Target, hydrogenase maturation factor HypA: MHELSLIEALIEELDNQSKSNEWGKILKVNLKVGAMRQVIPEVMVFAFQVATEGTFLDGAKLELDVVPIRWKCRTCGKEWSEEKATTGLCEECGSVDVELLNGMELEIESLEVEDINVTEN

Starting antibody Fv, with heavy (HC) and light (LC) chains each numbered sequentially: VH: EVQLVESGGGLVQPGGSLRLSCAASGFTFSDYSMNWVRQAPGKGLEWVSWISSSGSTIYYADSVKGRFTISRDNAKNSLSLQMNSLRDEDTAVYYCARFVFSRLSGGEGVWGQGTTVTVSS VL: DIQMTQSPSSVSASVGDRVTITCRASQGIDYLLAWYQQKPGKAPKFLIYAASKLQSGVPSRFSGSGSGTDFTLTISSLQPEDFATYYCLQLYFAPFTFGGGTKVEIK

The predicted pose of the binder on its target:
């Protein structure tokens, strides 16, 4: 499962960061995901919920911000956005010489952590 | 000792209602998603419903959608299944279960002992 | 829905035999497969999770392998207490679905 692999990598990164920063419980993870990655949001959220059971992330919520695909034609200069992956052909001039501007994002946008000191284990 | 103990089974007429309960002990119940699974006489297992650790996400088998409601009370370590509009084909032993999904999970799979529901005129 | 095709439906074997049971998913389910054992009149018992990981207290003669669509449960040397029915369970996504079972019987 593509989504499961992404979630497992996310959990490992959060574990590393949480230990380095001695955070309290992570309550929410906001993840920016480019539409070109073709993830199914429901499957991503499900994978997060079940993979975090019994871990330091248990009960945390995953929120996805899906970034639309954005193209630029190098021939005519037209830019456009798409909700799902296509062949990347410019509809204005028919050129195949196009550049991907957005759509491959995979990054932690923000975290919500408990606002507690380290003595509250 | 990790334990799941079901109760609330009995004899009920078609169209009737019954509420099953599952008492959990020996683990942090609020860290884990939970399932109801049933087994009709002489048949294999059939998954009935799943609820996330927080209770925020719920899935049902098509055969029970609209008739059954899963819920949990994390303060009381209890899982419930409200069964309405019961039919002959709902006759089964009902198990509550904790599944292990991911290789990252820190827990083990557990089945309860089962509670018997008989729907008969 | 993901259909799980389990084979064989039954096997006759002797104590000490190697028994192999297979389970095939109708689509890729990565490693999200469990194996459980059930004896008549008893609650099920988990043996294997995540395709290959042994539950605590399960004898090492049990092993699981596979990923994607094809999975195998192996009992390396059958013991008297292993005569039971064995099932696979996919946990990829709801509805979670079970294989039809394999009854392991004494020859």

All structures and changes in binding given here are computed predictions, not measurements.

## Mutant 1: HC D31K/LC D30M

HC D31, in CDR-H1, lies against the like-charged target D58, while LC D30, in CDR-L1, hydrogen-bonds to the backbone of target M1. Where both mutations are made, predicted affinity climbs, and this mutant replaces the starting design as the reference.

HC K31 forms a salt bridge with target D58, and LC M30 rests on target L4. Relief of charge repulsion is a plausible cause, though neither mutation is tested alone.

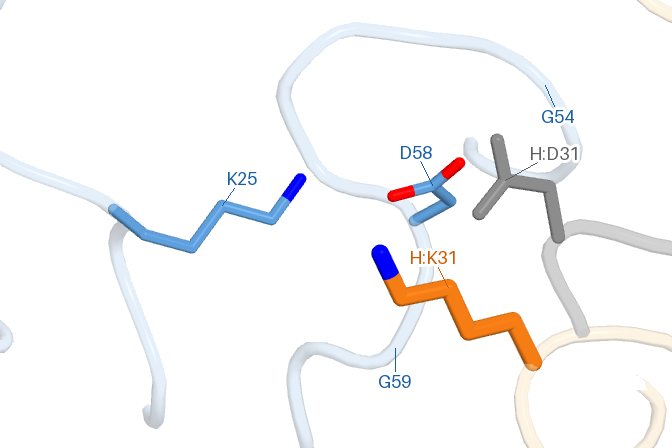
HC D31K, with the old side chain gray, the new one orange, and target K25, G54, D58 and G59 blue. These views use one predicted model apiece and draw its polar contacts as dashes; the text goes by what most predictions agree on, which may be fewer bonds.

## Mutant 2: HC S105N

HC S105, in CDR-H3, hydrogen-bonds to the backbone of target E53 and touches target G54. With S105N applied, binding is presumably much reduced.

No reliable complex emerges, so the new contacts are unknown. Asparagine may be too long to sit against this target loop.

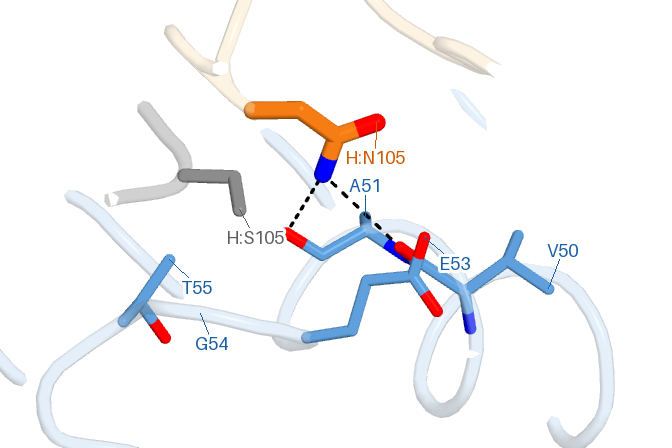
HC S105N beside target E53, G54 and T55.

## Mutant 3: HC Y59N/F99R

HC Y59, in CDR-H2, leans on target F46, and HC F99, in CDR-H3, grazes target E53. Relative to the reference, the pair is predicted to strongly disfavor complex formation.

The binder cannot be placed with confidence. Losing aromatic packing or burying a charge could each be responsible.

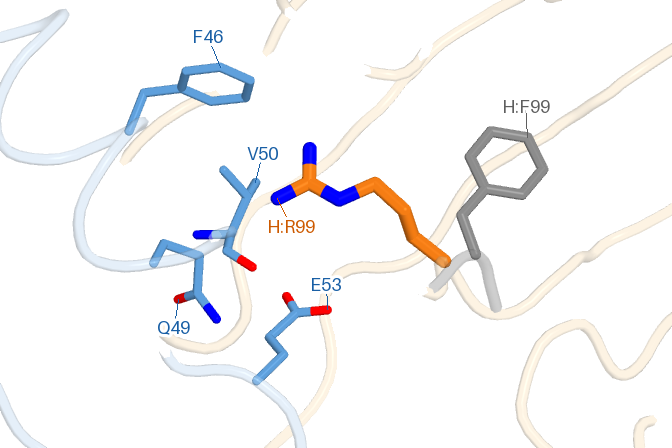
HC F99R, overlaid on the reference pose, with target F46, Q49, V50 and E53.

## Mutant 4: HC S33N/S52L

HC S33, in CDR-H1, hydrogen-bonds to target E53, and both it and HC S52, in CDR-H2, touch target Q49. Prediction for the binder: these mutations make it bind far worse.

The bound arrangement is uncertain. Larger side chains may not fit where the serines approach the target.

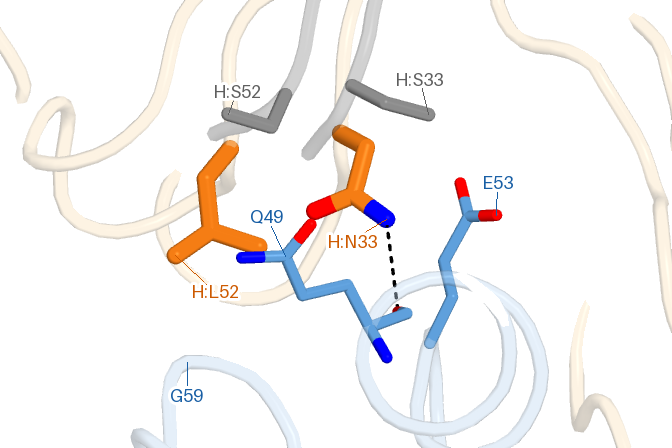
HC S33N/S52L near target Q49, E53 and G59.

## Mutant 5: LC L32A

LC L32, in CDR-L1, contacts target L4. The computed outcome of L32A for target engagement is an improvement, and this becomes the reference.

Alanine only brushes target L4, but contacts appear elsewhere: HC Y59 with target E42, HC F101 with target F46, and LC M30 with target S5. Although some backbone hydrogen bonds are lost, the smaller residue may let neighboring loops settle better.

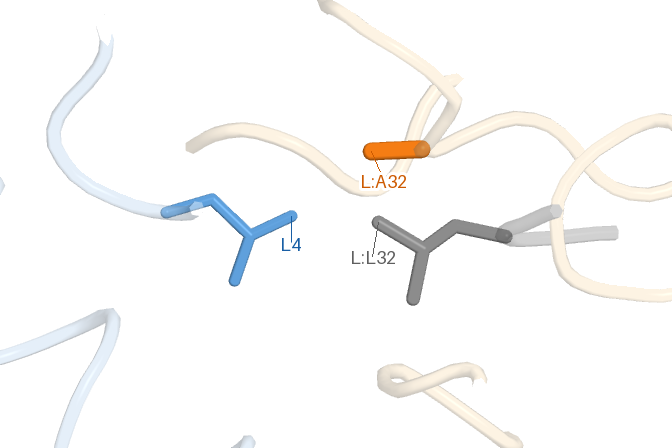
LC L32A next to target L4.

## Mutant 6: HC R103S

HC R103, in CDR-H3, makes a salt bridge with target E8. Introduced into the reference, R103S produces a loss in modelled binding.

Serine finds no lasting contact, probably because it has neither the reach nor the charge to pair with that glutamate.

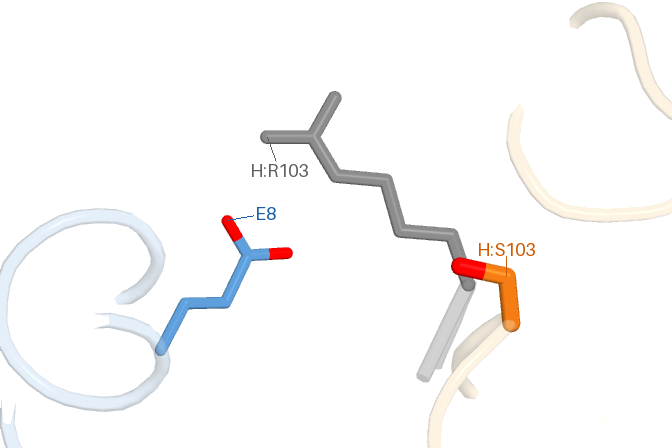
HC R103S and target E8.

## Mutant 7: HC S52R/R103K

HC S52 now just skims target Q49, while HC R103 pairs with target E8. Where these mutations are made, predicted affinity falls steeply.

HC R52 reaches target Q49, G59 and the A60 backbone. However, HC K103 hardly meets target E8, and HC K31 loses its salt bridge. Lysine may be a poor substitute for arginine, or the bulk at HC 52 may shift the binder.

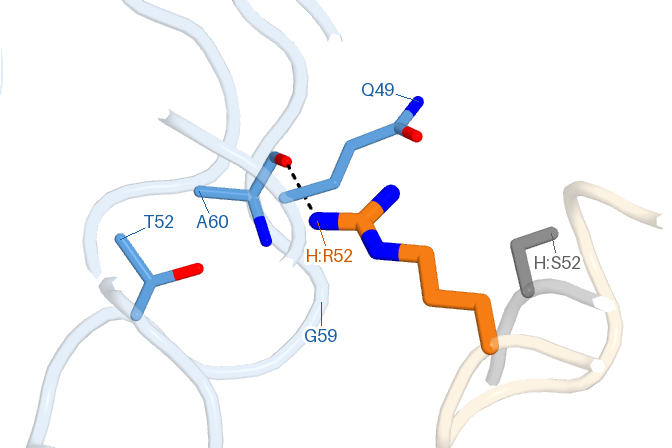
HC S52R among target Q49, T52, G59 and A60.

## Mutant 8: HC S102W/LC F93I

HC S102, in CDR-H3, sits against target A51, and LC F93, in CDR-L3, covers target E42, V43 and F46. With both mutations applied, binding is expected to be greatly reduced.

No trustworthy structure results. Tryptophan may crowd the target helices, though removal of the LC ring could also matter.

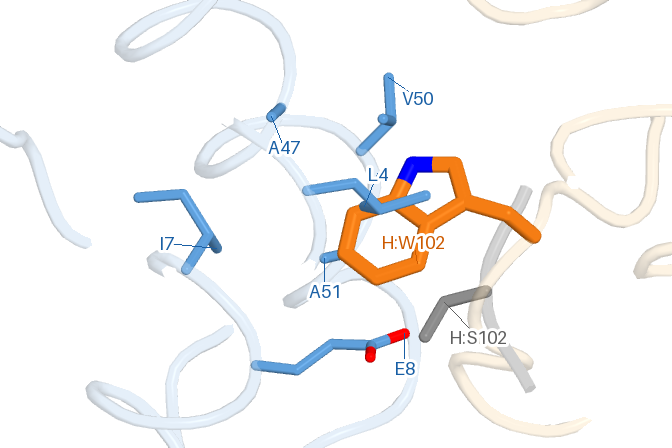
HC S102W, overlaid on the reference pose, with target L4, I7, E8, A47, V50 and A51.

## Mutant 9: LC F93Y

This mutation adds a hydroxyl to the ring spanning target E42, V43 and F46. Relative to the reference, it is predicted to disfavor complex formation.

LC Y93 retains only target V43, and HC Y59 loses its hydrogen bond to target E42. In this background, the hydroxyl may push the ring out of place.

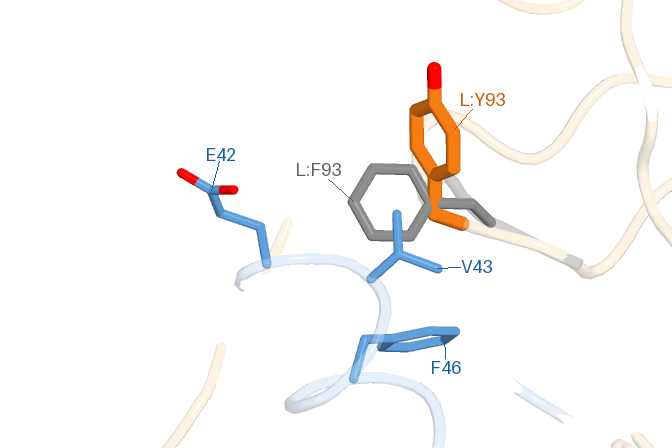
LC F93Y with target E42, V43 and F46.

## Mutant 10: LC M30D/A94P

LC M30 touches target H2, L4 and S5, whereas LC A94, in CDR-L3, has no consistent partner. Prediction for the binder: the pair makes it bind better, and it becomes the reference.

The restored LC D30 hydrogen-bonds to target S5 and the backbone of target L4 and S5. Carboxylates suit the exposed amides at the start of a helix. LC P94 meets target F46 and may stiffen its own loop. Either mutation could supply the gain.

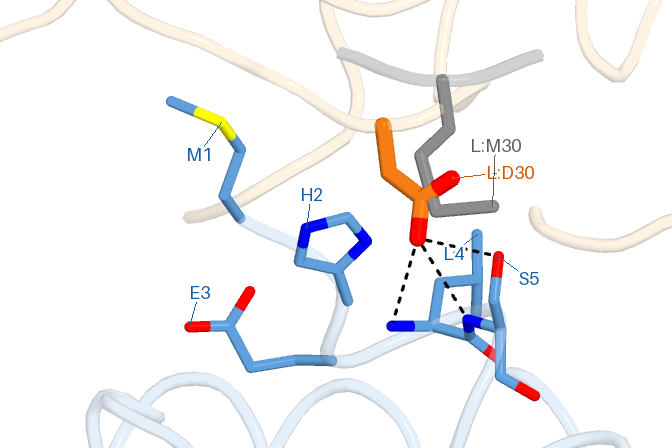
LC M30D beside target M1 through S5.

## Mutant 11: LC A32M/F93M

LC A32 lightly contacts target L4, and LC F93 lies across target E42, V43 and F46. The computed outcome for target engagement is a loss.

LC M32 presses on target L4, LC M93 keeps only target V43, and LC D30 loses its hydrogen bonds to target S5. Renewed bulk at LC 32 and the missing ring are both plausible causes.

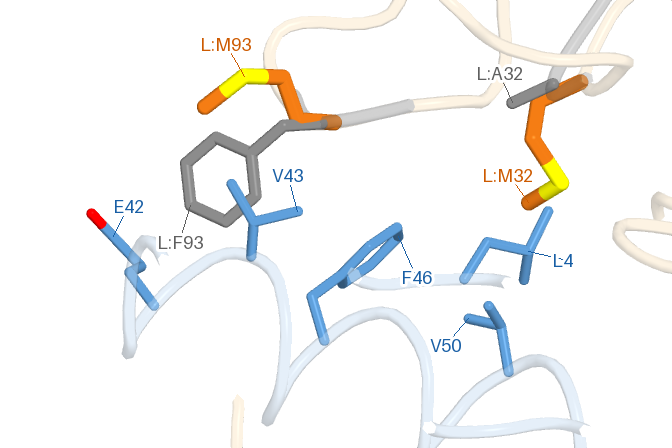
LC A32M/F93M with target L4, E42, V43 and F46.

## Mutant 12: HC K31N

HC K31 is salt-bridged to target D58. Introduced into the reference, K31N produces essentially no change in predicted binding, and it is not kept.

HC N31 touches target G54 and D58 without an ion pair. Avoiding a negative charge here may matter more than supplying a positive one.

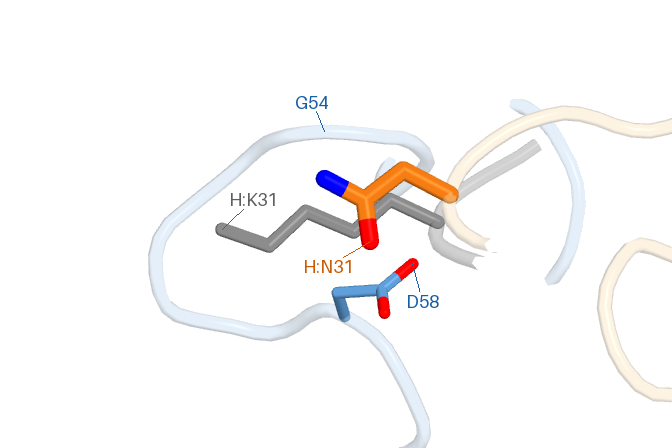
HC K31N near target G54 and D58.

## Mutant 13: HC F101I/LC D30E

HC F101, in CDR-H3, rests on target F46 and V50, while LC D30 hydrogen-bonds to target L4 and S5. Where both mutations are made, modelled affinity is roughly preserved, and the reference stands.

HC I101 keeps the same hydrophobic partners. LC E30 retains the hydrogen bonds and also reaches the backbone of target E3, but approaches its negative charge, so these effects may cancel.

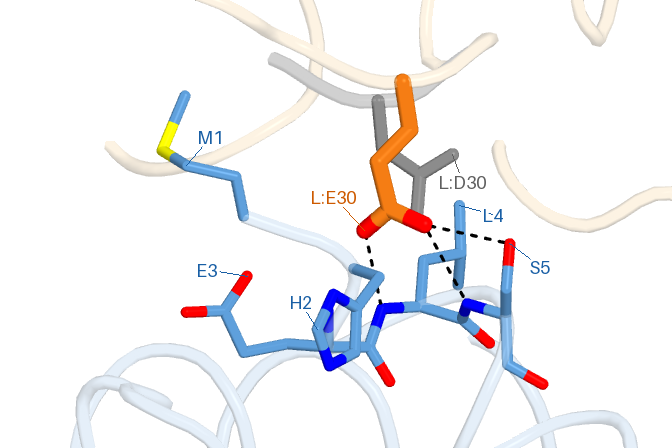
LC D30E beside target M1 through S5.

## Mutant 14: HC T57Q/LC F93Y

HC T57, in CDR-H2, hydrogen-bonds to target Q49, and LC F93 contacts target E42, V43 and F46. With the pair applied, binding is presumably maintained, and the reference is unchanged.

Both new residues keep those contacts, though HC Y59 leaves target F46. Tyrosine seems better accommodated than in mutant 9, perhaps because LC P94 is now adjacent, but the other differences could also compensate.

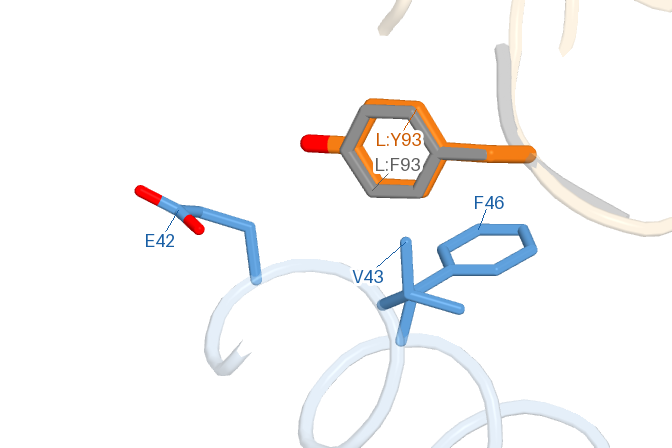
LC F93Y against target E42, V43 and F46.

## Final design

Mutant 10 is the best overall. It differs from the start by HC D31K/LC L32A/LC A94P and is predicted to bind far better, with moderate confidence in the modelled interface.

Final sequence: VH: EVQLVESGGGLVQPGGSLRLSCAASGFTFSKYSMNWVRQAPGKGLEWVSWISSSGSTIYYADSVKGRFTISRDNAKNSLSLQMNSLRDEDTAVYYCARFVFSRLSGGEGVWGQGTTVTVSS VL: DIQMTQSPSSVSASVGDRVTITCRASQGIDYALAWYQQKPGKAPKFLIYAASKLQSGVPSRFSGSGSGTDFTLTISSLQPEDFATYYCLQLYFPPFTFGGGTKVEIK

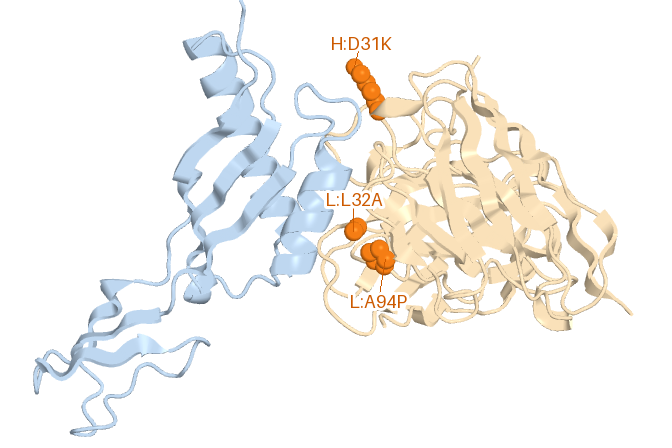
The whole final complex, with the target pale blue, the binder pale orange, and side chains that differ from the start as orange spheres.

## What HypA wants from a binder

The predictions favor hydrophobic cover over target V43, F46 and V50, supplied by HC W50, Y59 and F101 and LC F93, P94 and F96. Isoleucine appears acceptable at HC 101, while phenylalanine is the most dependable choice at LC 93.

Around that patch, they favor arginine at HC 103 for target E8, an acidic residue at LC 30 for the start of the first target helix, and lysine or asparagine at HC 31 facing target D58. LC 32 does best small.

They argue against an acid at HC 31 and against enlarging the serines at HC 33, 52, 102 and 105, although of these serines only HC S105 is mutated alone.